The starting design is a nanobody (VHH) of 121 residues, directed against a putative bacterial pterin-4-alpha-carbinolamine dehydratase.

Target sequence: MKRLSERAFEKLNNASKALKNNEVLEYLHQLDNWIIAKEGETSQLHKSYKFKNFIEALEFTNRIGAIAEEYNHHPAILTEWGKVEVRWWTHSVGGLHLNDFIMAEKSDGLLR

Starting design: QVQLQESGGGLVQAGGSLRLSCAASRSIDRMKQMNWYRQPPGMQRELVATILRDDDPIYADSVKGRFTISRDRARNTVYLQMNSLKPEDTGVYYCNAIVQLGPFDPQESYWGQGTQVTVSS

Predicted starting complex, target first:
């Protein structure tokens, strides 16, 4: 099993599929405090981050936006005073793909 | 803060059953996700079962069909029913919760101390 930091972002195609349960659990184990949240039947990775104020929350939001643009894979972001919620999932597979876990790890990496 | 306490581990013959309990010091309604991990001797800790906020469970393939995760909200307790146990199931089992105590608090991970499960052939 490779660590998420060693995995390359994958181009999606018609053969791409949502991860199997065992793959989800193995990748989830490698993340720091991410959960699986459901929007209807669609599973999404979710994490809520705390910040000192709105300016710092907005700065983090913009950094998430920058990696989303870099990889052409985009999350849902909710920014409030002192809080940012980030959700990653892959629309074309209707759930979770390796790419979502890669982006979740990259999201945490922005807090260096 | 949240305290988690596991119980129900022990020595069991292959083919037998055990039920692990994880009692929480706070209402488990505040817990976004609760997990069971295990650490086999000399190996890395692995996630074997997860119960989502809506009580939907997710299992590793190695335990699917044999293990059942459930929760009792009235007792603030999460269970792992382990049936058809195999020597490969031997390890220290840890309860884990991911919690956001208030709407503007961070998501944080809390761990129990672990309970030993030993499955003899």
């Amino acid at each position: 099993m490779k660590r998420l930091s060693e995995r390359a972002f994958e181009k999606l195609n018609n053969a791409s599929k949502a991860l199997k349960n065992n793959e989800v659990l193995e990748y989830l184990h490698q993340l720091d405090n991410w959960i699986i949240a459901k929007e209807g039947e669609t599973s999404q990775l979710h994490k809520s981050y705390k910040f000192k104020n709105f300016i710092e929350a907005l700065e983090f939001t913009n950094r998430i936006g920058a990696i989303a643009e870099e990889y052409n894979h985009h999350p849902a972001i909710l920014t409030e005073w002192g809080k940012v919620e980030v959700r990653w999932w892959t629309h074309s597979v209707g759930g979770l793909h390796l790419n979502d876990f890669i982006m979740a790890e990259k999201s945490d990496g922005l807090l260096r | 803060q949240v305290q988690l306490q596991e119980s129900g581990g022990g020595l069991v013959q292959a083919g037998g059953s055990l039920r692990l309990s994880c009692a929480a010091s706070r209402s488990i309604d505040r817990m976004k996700q609760m997990n069971w991990y295990r650490q086999p001797p000399g190996m890395q800790r692995e996630l074997v079962a997860t119960i989502l906020r809506d009580d939907d469970p997710i299992y590793a393939d190695s335990v699917k069909g044999r293990f059942t995760i459930s929760r009792d909200r009235a007792r603030n307790t999460v269970y792992l029913q382990m049936n058809s146990l195999k020597p490969e199931d031997t390890g220290v089992y840890y309860c884990n919760a991911i919690v956001q105590l208030g709407p503007f608090d961070p998501q944080e991970s809390y761990w129990g101390q672990g309970t030993q499960v030993t499955v003899s052939s």

Residues are numbered sequentially along each chain, not by an antibody scheme. All structures here are modeled, and every effect on binding is a prediction drawn from them, not a measurement.

The binder's framework and CDR2 rest on a target helix: Y37 lies against the target's H29, L47 and T50 against L25, I58 against N21 and L25, and D61 against N22. On a neighboring strand, the target's I35 supports CDR1 residues K32 and Q33, while I36 and K38 meet CDR2 residues L52 and D56. CDR3 runs from the target's N33 across the strand spanning H46 to K50 and reaches K83.

## Step 1: positions 52, 100 and 108

The substitutions are L to A at position 52, Q to K at position 100 and E to K at position 108. L52 lies against the target's I36, Q100 hydrogen-bonds to its S48, and E108 grazes its N33. Together they produce a predicted loss in binding and are dropped.

A52 hardly reaches I36, and K100 gives up the hydrogen bond while bringing positive charge near the target's K83. Either could be costly. K108 remains peripheral.

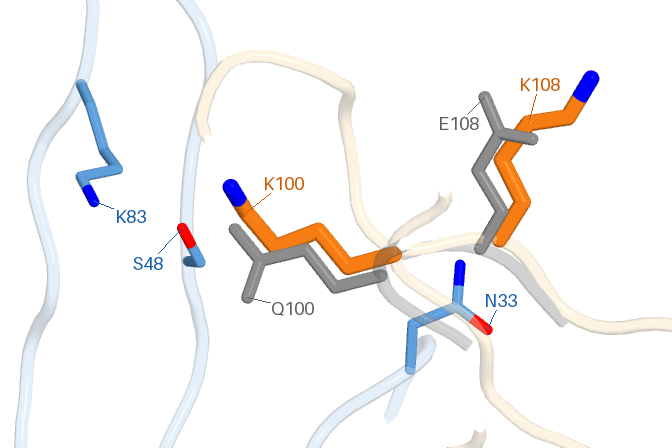
Q to K at position 100 and E to K at position 108 near the target's N33, S48 and K83, with old side chains gray, new ones orange and target residues blue. Here and below, any dashes link polar atoms that lie close in one sampled model; only those that persist from model to model count as bonds in the text.

## Step 2: positions 59, 100 and 108

This step changes Y to Q at position 59, Q to D at position 100 and E to Y at position 108. Y59 skims the target helix, Q100 bonds to the target's S48, and E108 brushes its N33. With these substitutions, recognition is expected to deteriorate, so the starting design stays.

Neither D100 nor Y108 holds a steady contact, and other CDR3 contacts with the target's N33, K47 and K83 lapse. Aspartate may be too short to replace Q100.

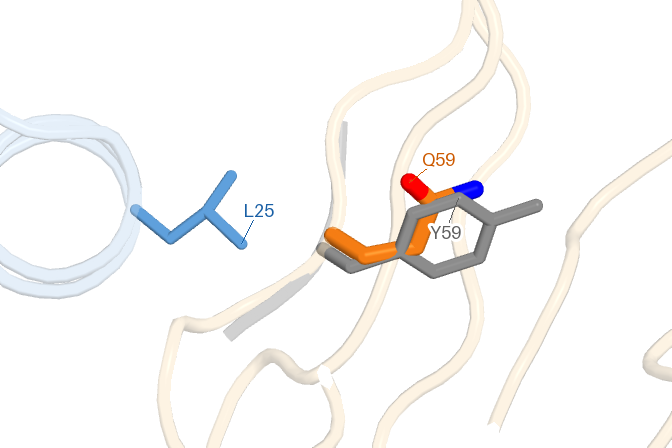
Y to Q at position 59, with the target's L25.

## Step 3: position 50

The substitution is T to G at position 50, where the CDR2 threonine sits against the target's L25. Predicted affinity falls sharply, and the change is discarded.

No reliable bound arrangement emerges. Glycine removes the side chain and frees the backbone, which may unsettle the surface facing the helix.

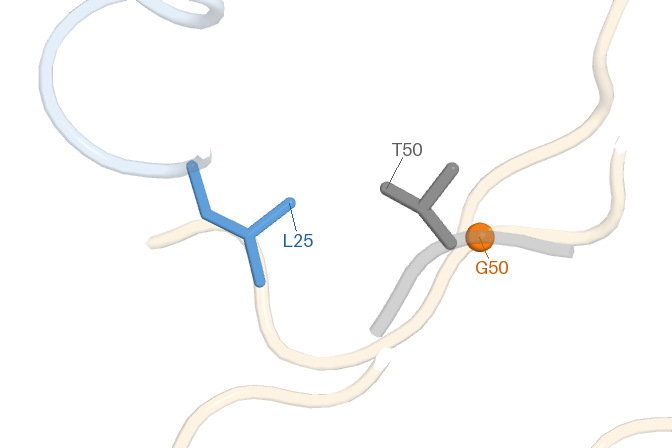
T to G at position 50, with the target's L25.

## Step 4: positions 103 and 104

CDR3 receives P to R at position 103 and F to Y at position 104. Both old residues meet the target's K83, P103 through a backbone hydrogen bond and F104 through packing. The pair produces a predicted gain in binding and becomes the best design so far.

The K83 contacts persist, and both new side chains engage the target's E80: R103 by a salt bridge and Y104 by a hydrogen bond. Pairing with this acid apparently outweighs placing arginine near the positive K83.

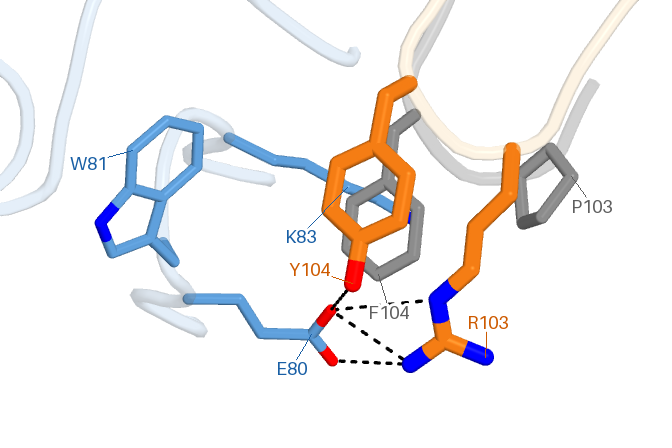
P to R at position 103 and F to Y at position 104, with the target's E80, W81 and K83.

## Step 5: positions 103 and 105

Next come R to S at position 103 and D to L at position 105. R103 pairs with the target's E80, while D105 only grazes its K50 in this model. Recognition is predicted to worsen, and neither is kept.

S103 loses both the salt bridge and the backbone bond to the target's K83, a plausible cause. L105 makes little contact and offers K50 no opposite charge.

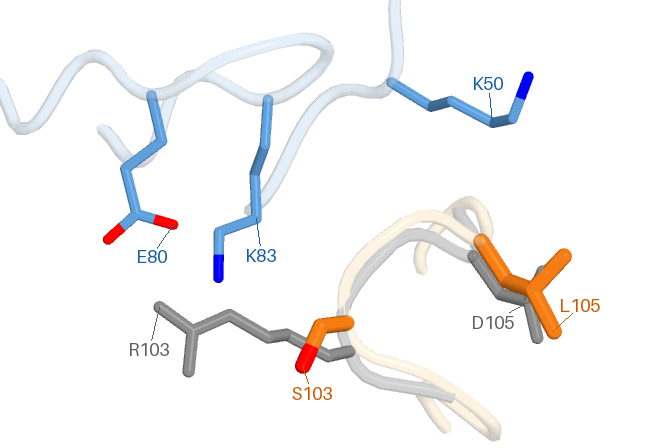
R to S at position 103 and D to L at position 105, with the target's K50, E80 and K83.

## Step 6: positions 57, 104 and 107

The substitutions are P to T at position 57, Y to F at position 104 and Q to F at position 107. P57 has no steady contact, Y104 bonds to the target's E80, and Q107 bonds to its N33 and H46 and lies against K47. Computed affinity rises, and all three are carried forward.

F107 packs against the target's I35, H46, K47 and S48, and its backbone now bonds to that of S48. This fuller fit probably contributes, although no variant isolates it. T57 adds no steady contact, and the gain comes despite F104 losing the bond to E80.

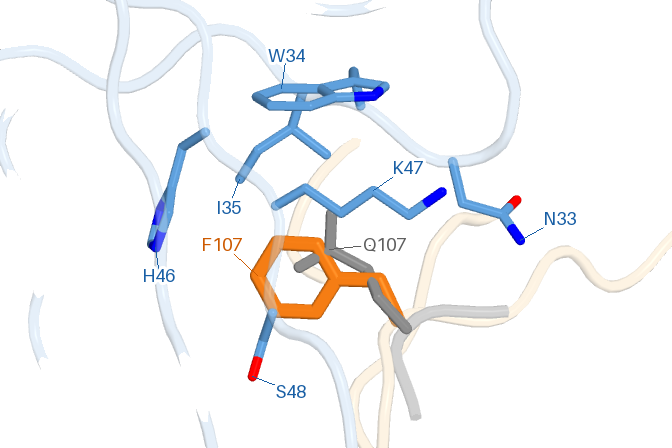
Q to F at position 107, with the target's N33, I35, H46, K47 and S48.

## Step 7: positions 54 and 107

This step makes D to N at position 54 and F to H at position 107. D54, in CDR2, forms a salt bridge with the target's K38, and F107 lies between its I35 and S48. The result is a predicted loss in binding, so both are set aside.

Neutral N54 scarcely touches K38. H107 keeps the ring's contacts and adds a bond to the target's N33 backbone. The missing salt bridge is the more visible explanation, though histidine's polarity may also matter.

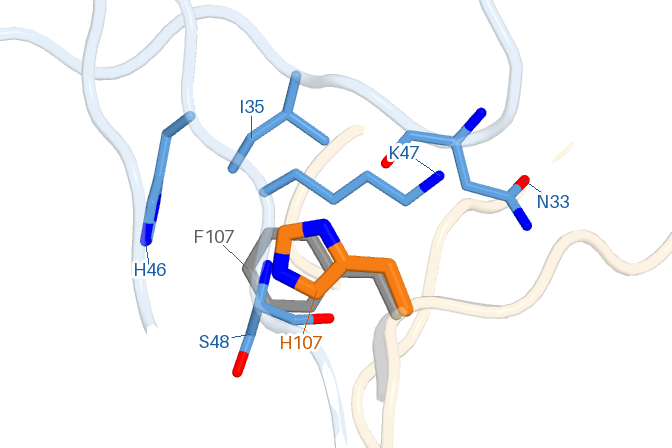
F to H at position 107, with the target's N33, I35, H46, K47 and S48.

## Step 8: positions 100, 105 and 109

The changes are Q to E at position 100, D to M at position 105 and S to K at position 109. The old residues bond to the target's S48, K50 and N33, respectively. Recognition is expected to deteriorate severely, and the set is rejected.

E100 gains a salt bridge with the target's K83 but approaches its acidic E85. M105 cannot pair with K50, K109 loses the hydrogen bonds to N33, and F107 loses its backbone bond to S48. CDR3 seems to loosen along its length.

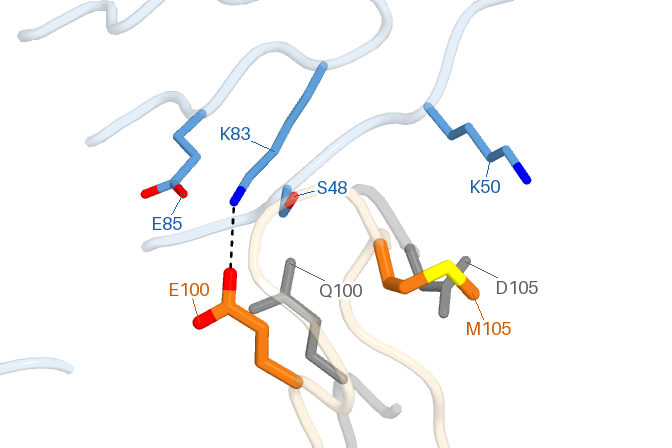
Q to E at position 100 and D to M at position 105, with the target's S48, K50, K83 and E85.

## Step 9: position 106

The substitution is P to A at position 106, where the proline rests against the target's K50. Predicted affinity goes up, making this the best design so far.

A106 packs against the target's Y49, and neighboring D105 gains a backbone hydrogen bond to the target's S48. Removing proline's constraining ring probably lets the loop settle along this strand.

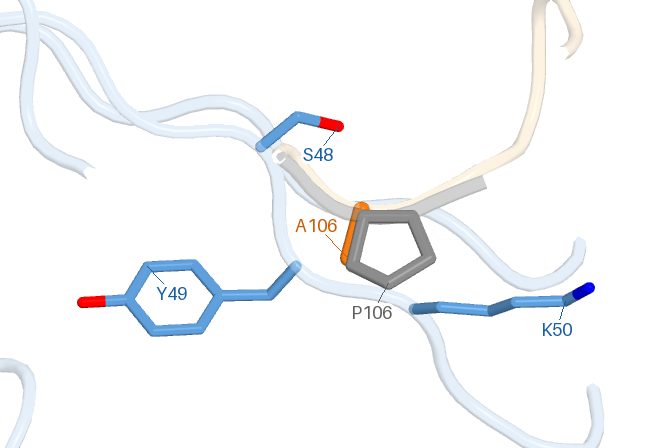
P to A at position 106, with the target's S48, Y49 and K50.

## Step 10: positions 58 and 109

Here the binder takes I to Y at position 58 and S to D at position 109. I58 lies on the target's N21 and L25, and S109 hydrogen-bonds to its N33 through both backbone and side chain. The pair produces a modeled loss in binding and is not retained.

Y58 reaches further, to the target's V24 and I36, but D109 all but leaves N33. The wider packing may not repay the lost hydrogen bonds.

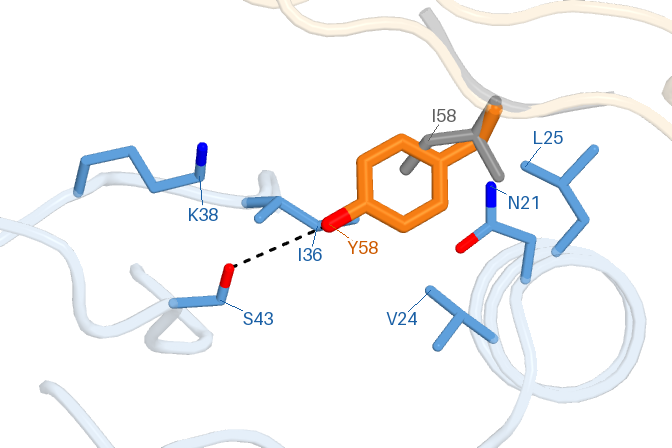
I to Y at position 58, with the target's N21, V24, L25 and I36.

## Step 11: position 104

This step makes F to M at position 104, where the ring packs against the target's E80 and K83. Recognition is predicted to continue essentially unaltered, and F104 stays.

Methionine covers the same residues, suggesting that an aromatic ring is not required here.

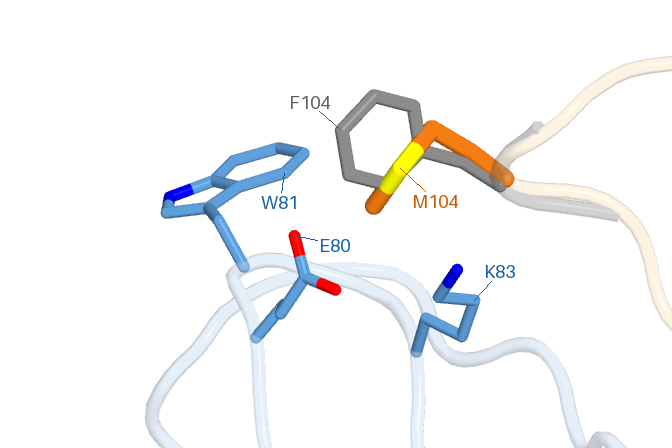
F to M at position 104, with the target's E80, W81 and K83.

## Step 12: position 109

The substitution is S to H at position 109, replacing the serine that hydrogen-bonds to the target's N33. Computed affinity drops steeply, and the serine is kept.

H109 still bonds to N33 through its side chain, but the backbone bond disappears. The binder's I98 also loses its packing on N33, and A106 its packing on the target's Y49. The bulkier ring probably displaces the loop.

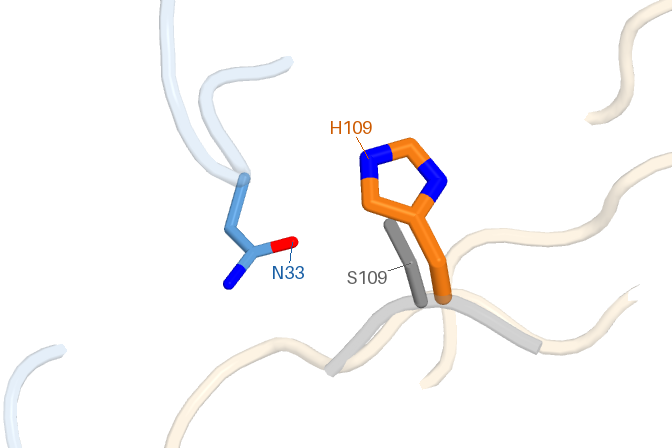
S to H at position 109, with the target's N33.

## Step 13: positions 50 and 109

The changes are T to S at position 50 and S to N at position 109. T50 now only brushes the target's L25, while S109 bonds to its N33. They produce a predicted loss in binding and are dropped.

S50 still brushes L25, and N109 preserves the hydrogen bonds, so the contacts do not explain this result.

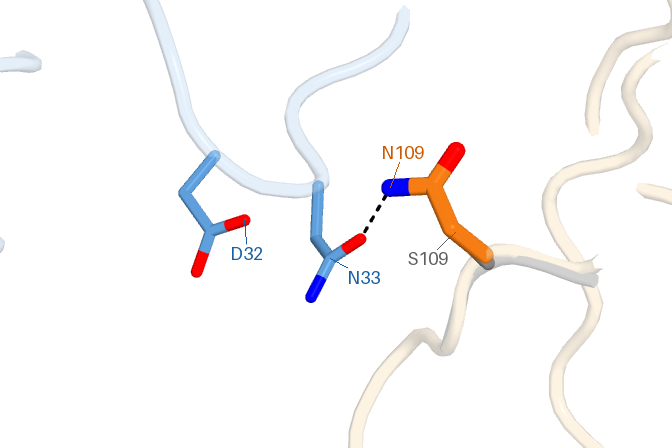
S to N at position 109, with the target's D32 and N33.

## Step 14: positions 57, 104 and 107

This step combines T to Y at position 57, F to W at position 104 and F to I at position 107. T57 grazes the target's N21, F104 covers its E80 and K83, and F107 sits against I35 and H46 to S48. Recognition is expected to deteriorate greatly, and none is adopted.

The complex cannot be modeled with confidence. Added bulk at 57 or 104, or the loss of the flat ring at 107, could be responsible.

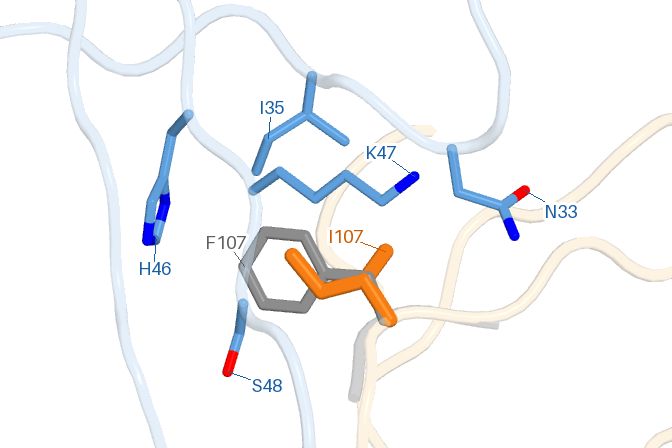
F to I at position 107, with the target's N33, I35, H46, K47 and S48.

## Step 15: positions 103 and 105

The substitutions are R to D at position 103 and D to W at position 105. The old residues form salt bridges with the target's E80 and K50, respectively. Predicted affinity declines, leaving the best design so far unchanged.

The backbone bonds to the target's K83 and S48 survive, but both salt bridges vanish. Charge pairing therefore seems to add something that the backbone alone cannot supply.

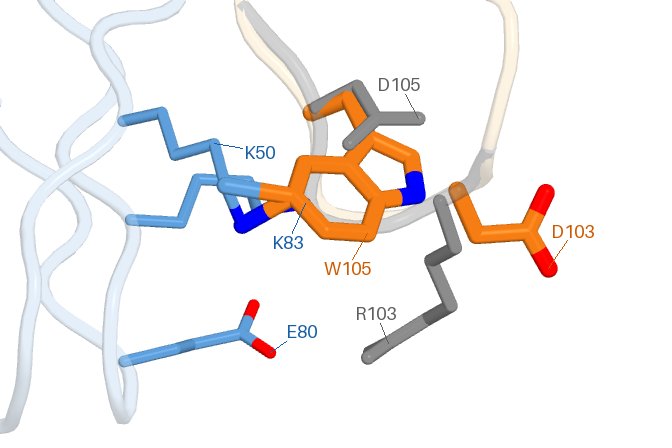
R to D at position 103 and D to W at position 105, with the target's K50, E80 and K83.

## Step 16: positions 59 and 104

The binder receives Y to Q at position 59 and F to K at position 104. Y59 skims the target helix, and F104 packs against the target's E80 and K83. The pair produces no appreciable change in predicted binding and is not carried forward.

Q59 remains marginal. K104 exchanges packing for a salt bridge with E80 and a hydrogen bond to the target's W81 backbone, apparently an even trade.

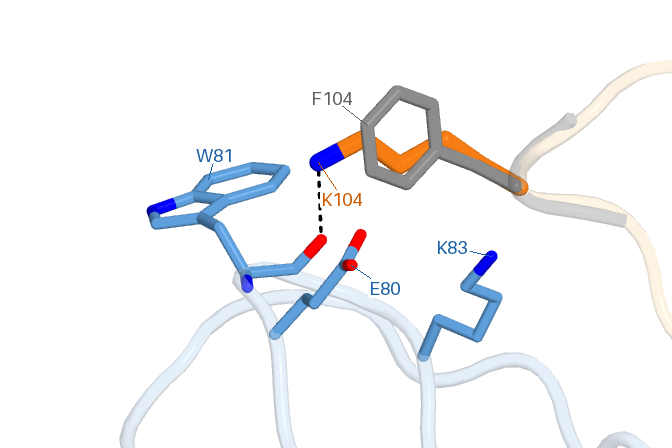
F to K at position 104, with the target's E80, W81 and K83.

## Step 17: positions 52, 104 and 105

The changes are L to Y at position 52, F to M at position 104 and D to T at position 105. L52 lies on the target's I36, F104 on its E80 and K83, and D105 bonds to its S48 and K50. Recognition is predicted to worsen drastically, and the set is rejected.

The binder shifts on the target. Y52 moves to the target's K38, M104 and T105 retain only glancing contacts, and CDR1 loses its packing on the target's I35. New CDR3 contacts evidently do not compensate. Since M104 alone is tolerated, Y52 or T105 is the likelier cause.

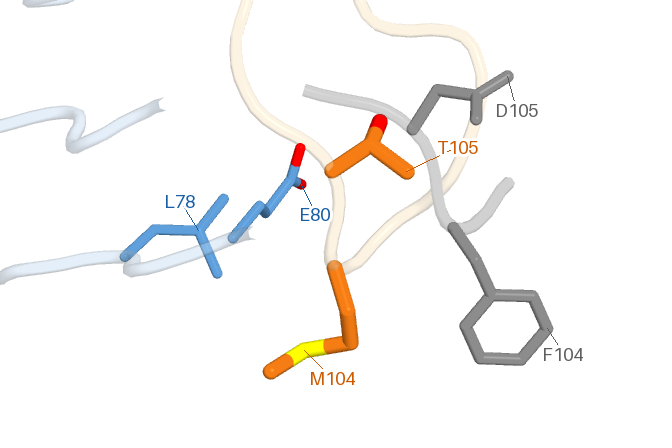
F to M at position 104 and D to T at position 105, with the target's L78 and E80 and the old binder laid onto the new pose.

## What the predictions favor

The best design overall comes from step 9. It differs from the start by T57, R103, A106 and F107, and its predicted binding is far better, with a confidently modeled interface.

Final design: QVQLQESGGGLVQAGGSLRLSCAASRSIDRMKQMNWYRQPPGMQRELVATILRDDDTIYADSVKGRFTISRDRARNTVYLQMNSLKPEDTGVYYCNAIVQLGRFDAFESYWGQGTQVTVSS

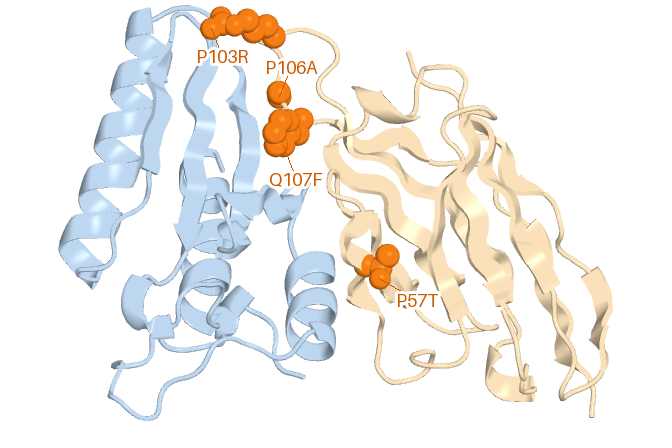
The whole final complex, with the target pale blue, the binder pale orange and side chains that differ from the start as orange spheres.

The predictions favor a CDR3 that lies closely along the target's strand from H46 to K50. The clearest single substitutions support alanine over proline at binder position 106 and a small serine over histidine at 109, beside the target's N33. Combined substitutions favor phenylalanine at 107, against I35 and that strand, and a neutral glutamine at 100 to bond with S48.

Around this core, the models prefer complementary charges: arginine at 103 for the target's E80, aspartate at 105 for K50, and aspartate at 54, alongside D56, for K38. Position 104 is more permissive, accommodating phenylalanine, tyrosine, methionine or lysine. Threonine at 50, leucine at 52 and isoleucine at 58 are best retained facing the target's hydrophobic L25 and I36.

The changes to avoid are glycine at 50, larger side chains at 109, and substitutions that give up the salt bridges or pull the CDR3 backbone away from the target's N33 and S48.